# A nanobody against the ribonuclease P protein

The target was the protein component of ribonuclease P from Pseudomonadota.

Target sequence: MSAEDFGFPDLYRLRTPAEYKNVFSNPVKSTDRYFTVLAINSPLPHPRLGLAIAKKAIKKAVARNRIKRTVRESFRLQKQQIVNIDIVVLARGDAANADVQILRKSLERHWLKLVDRCDSCS

Starting nanobody, numbered sequentially: QVQLQESGGGLVQPGGSLRLSCAASGGIDSTAMYSWVRQAPGEGREWVSSILPEFGLTFYADSVKGRFTIARDNVKNTLYLLMDSLKSDDTAVYYCAKKADDPDGDEYEHWGQGTQVTVSS

In silico complex, binder last:
């Protein structure tokens, strides 16, 4: 499970304000109780992940860090199945106190839904 | 069904300011994303700005960053686009749009009719 195929190098990250901004211009959107997830098609041969875990939504730093770790881990384990999309994950308030397994199941549903729907991404 | 109606467009000189309004008949859905998009004659639609009210996040195209501000009015169920330092290149019809949750994969499901902004050269 720690092989390089499951790593999270900079190649798989949205890093710059411009990369993040592009996702917000015309995304496919998927929302549940815990997350809002936005995606666009990418010309890259692999997916990329960005996080926007705002202090306004999740007030305690410990909770924000737990959520970030959970999202990154879920993405890292699933990136072989996630096609070429750029994704931004926003955490909603209810994610702060949710059990990790509930968050993981939520994220897995989002990944699959976005892959299916992003065939129509422009 | 949500209806969006833009207003506040007009004729202004370069360097001038305008405030566009987007009234949402069903109120502002804090869980949605709202965007301003513009279209100049003979061109495609160009994204201008987005707001995610639940998260307090705003985003801007490079062409308008530092000059335009997207905001919401919690009392009036209205979104605004505050446009300062207007240039002739800003001449366009401006649309307000709401990004739906994804039943059919459509990128914008709810659009206003638009408001004309003309910056005299």
């Amino acid at each position: 499970m720690s092989a390089e195929d499951f790593g999270f190098p900079d190649l798989y990250r949205l890093r710059t304000p411009a990369e993040y901004k592009n996702v917000f211009s015309n995304p496919v959107k998927s929302t549940d109780r815990y997350f809002t997830v936005l995606a666009i098609n990418s010309p890259l041969p692999h997916p990329r992940l960005g996080l926007a875990i705002a202090k306004k939504a999740i007030k305690k730093a410990v909770a924000r860090n737990r959520i970030k770790r959970t999202v990154r881990e879920s993405f890292r384990l699933q990136k072989q199945q996630i096609v070429n999309i750029d994704i931004v994950v926003l955490a909603r308030g209810d994610a702060a106190n949710a059990d990790v397994q509930i968050l993981r199941k939520s994220l897995e549903r989002h990944w699959l839904k976005l892959v299916d729907r992003c065939d129509s991404c422009s | 069904q949500v209806q969006l109606q833009e207003s506040g467009g007009g004729l202004v000189q370069p360097g001038g300011s305008l405030r566009l309004s987007c009234a949402a008949s069903g109120g502002i859905d804090s869980t949605a994303m709202y965007s301003w998009v513009r279209q100049a004659p003979g061109e495609g639609r160009e994204w201008v700005s987005s707001i995610l009210p639940e998260f307090g996040l705003t985003f801007y195209a490079d062409s308008v960053k530092g000059r335009f501000t997207i905001a919401r009015d919690n009392v009036k169920n209205t979104l605004y686009l505050l446009m300062d330092s207007l240039k002739s290149d800003d001449t366009a019809v401006y649309y307000c749009a709401k990004k739906a949750d994804d039943p059919d994969g459509d990128e914008y499901e709810h659009w206003g009719q638009g408001t004309q902004v003309t910056v005299s050269s």

All structures and effects on binding described here were computed, not measured in a laboratory.

## CDR3 and the target's Arg117

The first trial, Asp102Tyr in CDR3, was predicted to boost binding greatly. The aspartate had formed a salt bridge with target Arg117. Tyrosine instead lay against target Val28, Lys113 and Arg117, hydrogen-bonded to Asp116 and paired backbones with Lys29. This broader contact probably outweighed the lost charge, and the variant became the parent for subsequent mutations.

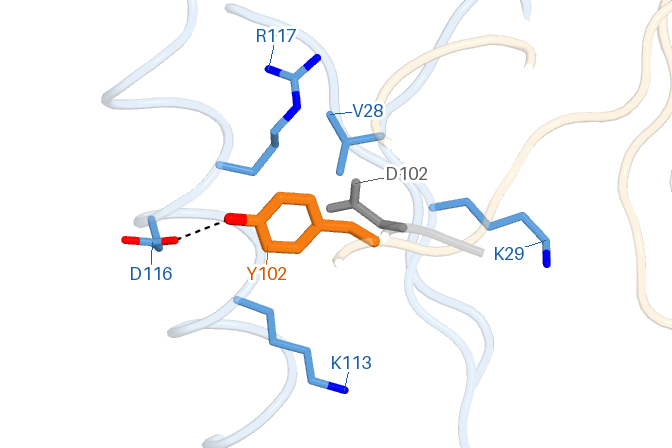
Asp102Tyr, with the old side chain gray, the new one orange, and target Val28, Lys29, Lys113, Asp116 and Arg117 blue. Dashes in these pictures mark polar contacts in a single prediction; the discussion ignores those that don't recur across predictions.

Phe59Tyr + Glu107Gln + Tyr108Ser brought a further predicted boost and was carried forward. In CDR2, Tyr59 kept target Phe24 and added Lys21. In CDR3, Gln107 reached the target's Lys29 backbone and Arg117, whereas glutamate had only grazed Asn26. Ser108 gave up contacts with target Ser25 and Asn26. No single mutation could be credited.

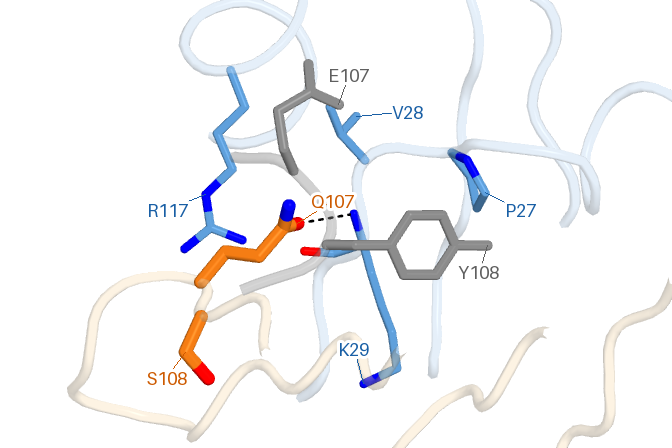
Glu107Gln + Tyr108Ser near target Pro27, Val28, Lys29 and Arg117, with the old binder laid onto the new pose.

## The CDR2 and CDR3 surfaces

Phe55Tyr + Tyr59Phe + Asp101Ile was predicted to diminish binding sharply and was discarded. The nanobody adopted a different pose, with residue 55 leaving target Thr36 and Arg92. Ile101 lay by target Lys21 and Phe24, replacing an aspartate that had engaged Ser30, Thr31 and Arg117. Losing that polar anchor may have contributed to the shift.

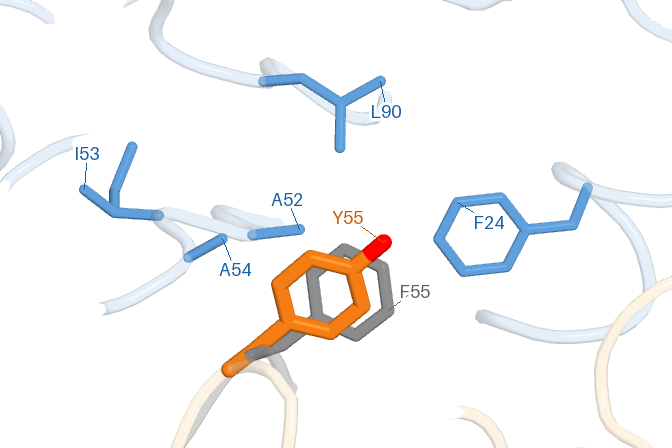
Phe55Tyr near target Phe24, Ala52, Ala54 and Leu90, with the old binder laid onto the new pose.

Leu57Ile + Pro103Tyr + Gly105Asp diminished predicted binding, so the parent stayed. Ile57 found target Phe24, and Tyr103 spread across target Ser30 to Asp32, His110 and Lys113. However, binder Thr31 lost its backbone hydrogen bond to target Lys29, and binder Asp101 its salt bridge to target Arg117. The added surface apparently did not repay these polar losses.

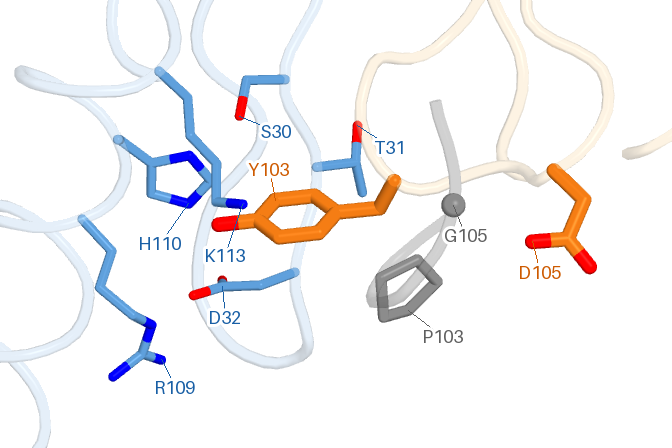
Pro103Tyr + Gly105Asp beside target Ser30, Thr31, Asp32, His110 and Lys113.

## Polar positions along CDR3

Lys99Leu left predicted binding about the same and was not kept. Lysine had hydrogen-bonded to target Asn26 and the Pro27 backbone, while leucine simply rested against Pro27 and Lys29. Nonpolar contact may have compensated for the missing bonds.

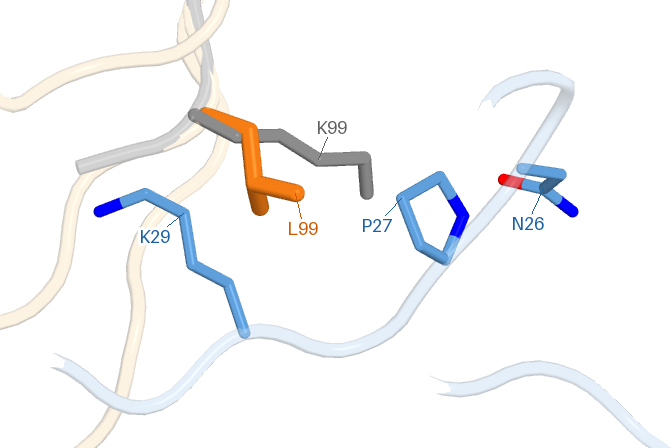
Lys99Leu beside target Asn26, Pro27 and Lys29.

Tyr102Asp + Asp106His was predicted to boost binding and gave the next parent, reversing the first mutation. By this stage Tyr102 had no persistent target contact, and neither did the restored aspartate. Residue 106 only brushed target Arg117 in either form, so the contacts did not explain the gain.

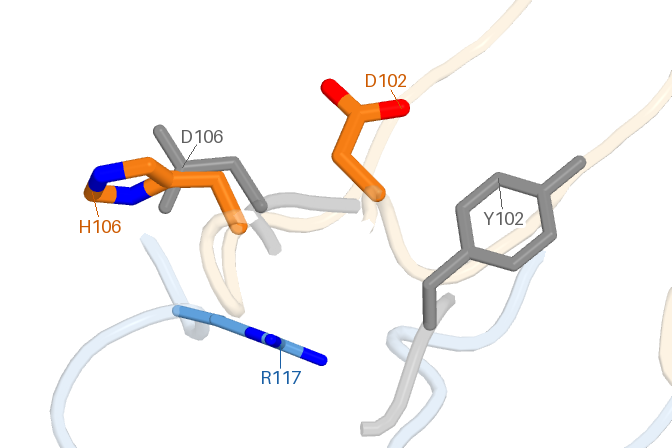
Tyr102Asp + Asp106His with target Arg117.

## CDR2 and the binder's Asp101

Phe55Gly + Asp101Gln greatly diminished predicted binding and was dropped. In the parent, Phe55 had covered target Thr36, Leu90 and Arg92, while Asp101 formed salt bridges with target Lys29 and Arg117. The variant could not be placed reliably, plausibly because it lacked both the ring and the charge.

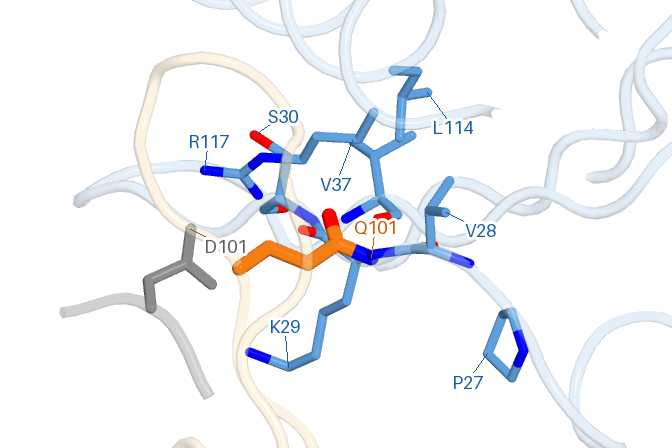
Asp101Gln near target Lys29, Ser30 and Arg117, with the variant laid onto the parent's pose.

Ala32Ile + Tyr59Pro + Asp101Asn was predicted to diminish binding severely and was rejected. Ile32 in CDR1 found no lasting partner, and Pro59 kept target Phe24 but lost Lys21. Asn101 hydrogen-bonded to target Lys29 but, being neutral, could not replace the salt bridges. This again suggested a role for the charge, although proline may also have disturbed the binder's backbone.

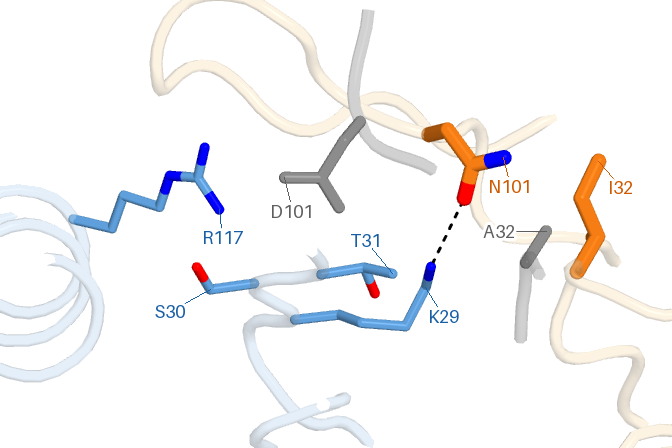
Ala32Ile + Asp101Asn near target Lys29, Ser30, Thr31 and Arg117.

Glu54Gln in CDR2 diminished predicted binding and was set aside. Glutamine still lay against target Arg92, but a hydrogen bond replaced the salt bridge. Because the two side chains are nearly the same size, this single mutation pointed to the value of the negative charge.

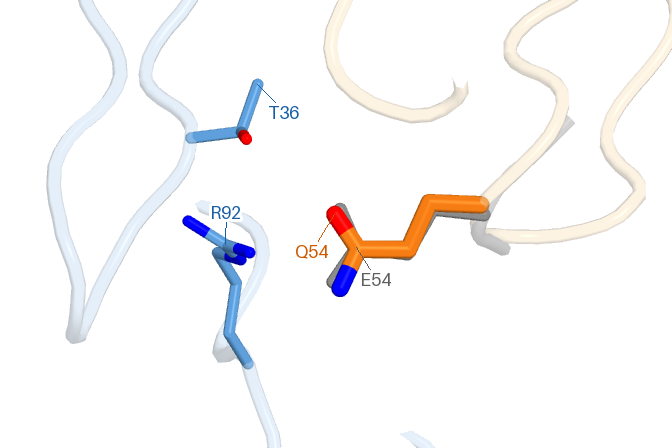
Glu54Gln beside target Thr36 and Arg92.

With Tyr59Phe + Glu109Ala, predicted binding diminished steeply, and the parent stood. Without the hydroxyl, residue 59 retained target Phe24 but lost Lys21, and the binder's framework Trp47 lost touch with target Phe24. Glu109 in CDR3 had only skimmed target Asn26, and alanine made no stable contact. The hydroxyl was a plausible cause, though its effect was not isolated.

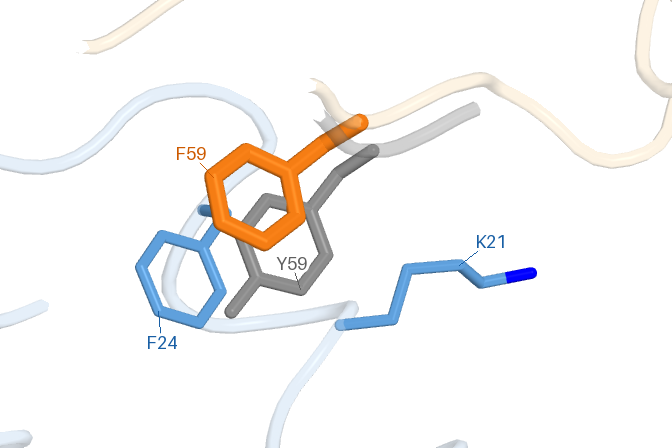
Tyr59Phe beside target Lys21 and Phe24.

## CDR1 and the target's Pro27

Met33Leu made no appreciable difference to predicted binding and was not adopted. Both side chains sat against target Pro27, suggesting that either hydrophobic residue could serve.

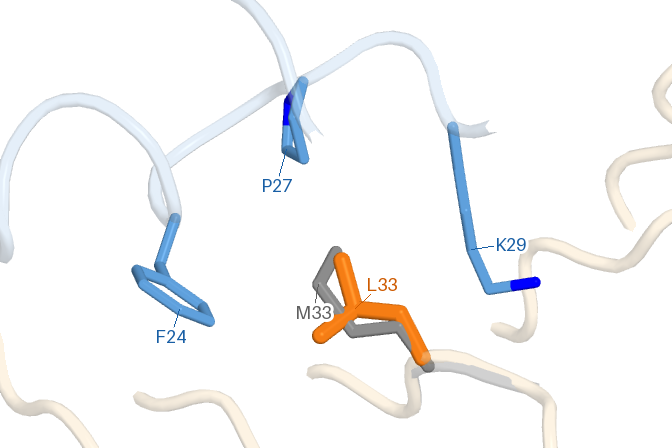
Met33Leu among target Phe24, Pro27 and Lys29.

Met33Leu + Ala100Ser was likewise predicted to be neutral, leaving the parent in place. Leu33 again met target Pro27, and residue 100 in CDR3 stayed at the fringe of target Lys29, where the new hydroxyl apparently added little.

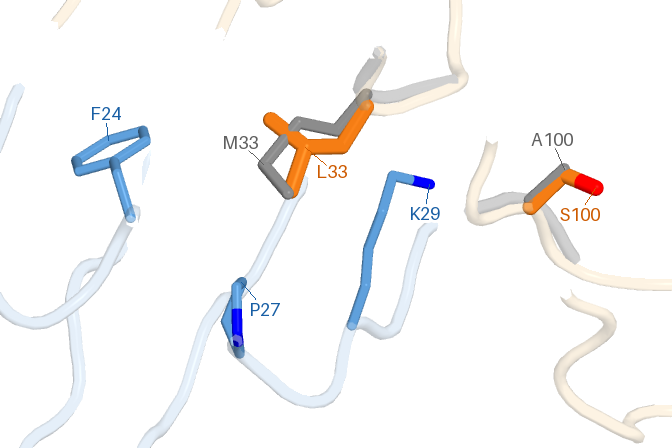
Met33Leu + Ala100Ser near target Phe24, Pro27 and Lys29.

## The target's strands and Phe24

Phe55Asp + Gln107Glu was predicted to diminish binding strongly and was abandoned. Asp55 gained a salt bridge to target Arg92 but surrendered Thr36 and Leu90. Glu107 kept the bond to the target's Lys29 backbone yet lost Arg117, despite their opposite charges. Binder Ser50 and Leu52 also released target Phe24. Added charge seemed a poor substitute for nonpolar contact.

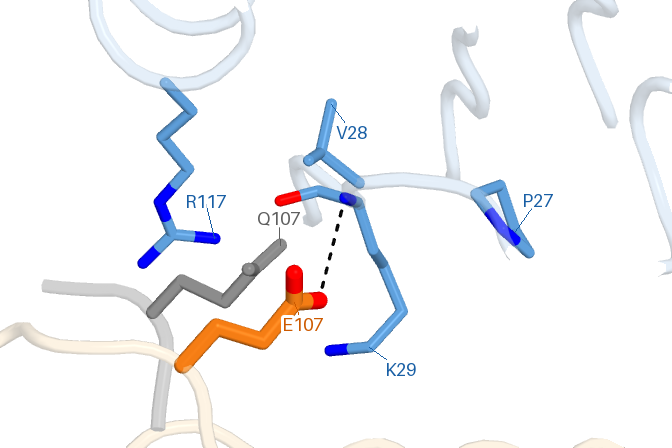
Gln107Glu beside target Pro27, Val28, Lys29 and Arg117.

Met33Ile + Tyr59Gln + Gln107Trp greatly diminished predicted binding and was not retained. Ile33 and Gln59 preserved their predecessors' partners, while Trp107 hydrogen-bonded to the target backbone at Pro27 instead of Lys29. Binder Lys99 lost its own bond to target Pro27, and binder Asp101 its salt bridge to target Lys29. The bulky indole may have crowded its CDR3 neighbours.

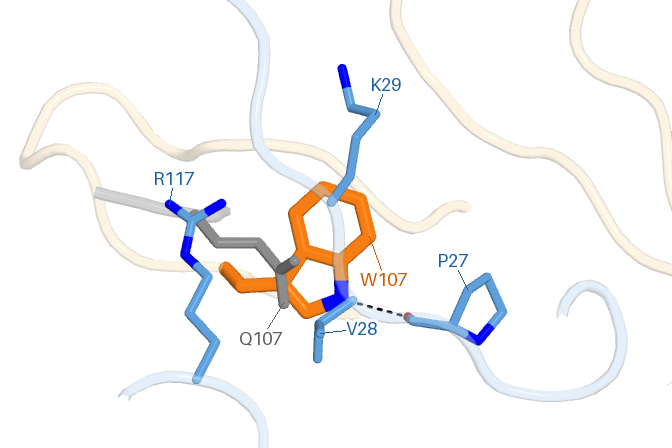
Gln107Trp beside target Pro27, Val28, Lys29 and Arg117.

Leu52Phe + Leu57Arg, both in CDR2, was predicted to diminish binding heavily, so the parent remained. Phe52 kept target Phe24 and added Leu38, while Arg57 made only glancing contacts. Binder Trp47 came away from target Lys21 and Phe24, and binder Ser50 lost its bond to the target's Phe24 backbone. The larger side chains may have upset the fit of this patch.

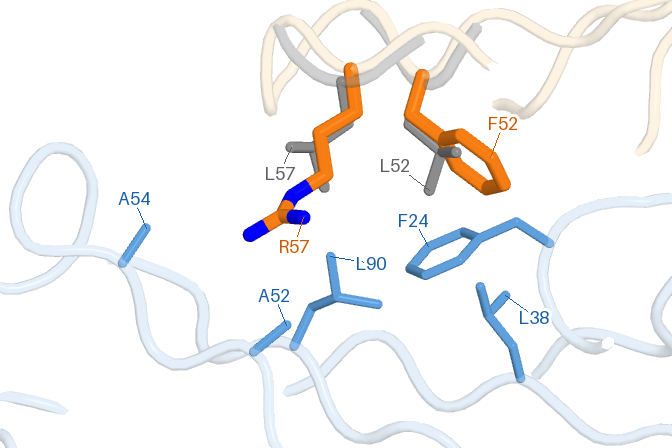
Leu52Phe + Leu57Arg near target Phe24, Leu38, Ala52, Ala54 and Leu90.

## The interface as a whole

The best design carried Phe59Tyr + Asp106His + Glu107Gln + Tyr108Ser and was predicted to bind far better than the starting nanobody.

Final sequence: QVQLQESGGGLVQPGGSLRLSCAASGGIDSTAMYSWVRQAPGEGREWVSSILPEFGLTYYADSVKGRFTIARDNVKNTLYLLMDSLKSDDTAVYYCAKKADDPDGHQSEHWGQGTQVTVSS

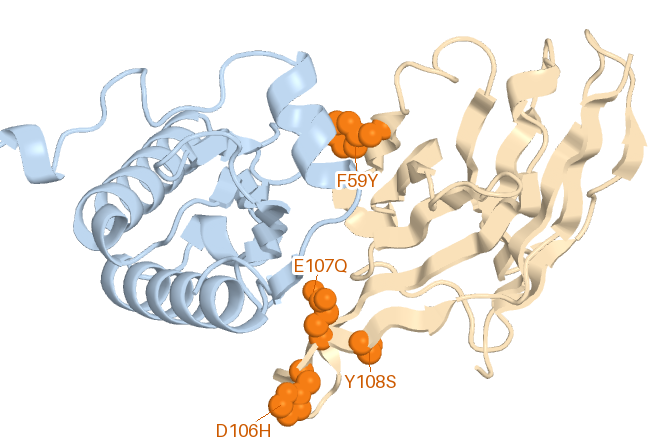
The final complex, with the target pale blue, the binder pale orange and side chains that differ from the start as orange spheres.

The predictions favored a binder that surrounded target Phe24 with aromatic and aliphatic side chains (Trp47, Leu52 and Tyr59) and placed Phe55 over target Thr36 and Leu90. They favored acids at particular sites: Glu54 opposite target Arg92, and Asp101 between target Lys29 and Arg117. Binder Asp62 also paired with target Lys21, though it was never varied. Small, polar Ser50 and neutral Gln107 supplied hydrogen bonds to the target backbone, while binder positions 33 and 99 tolerated leucine.

The predictions disfavored neutralizing binder Glu54. On the less direct evidence of combined mutations, they also disfavored replacing Phe55, Tyr59 or Asp101, and adding bulk at positions 52, 57 or 107. New contacts tended not to help when they came at the expense of the Phe24 patch or the backbone hydrogen bond from binder Thr31 to target Lys29.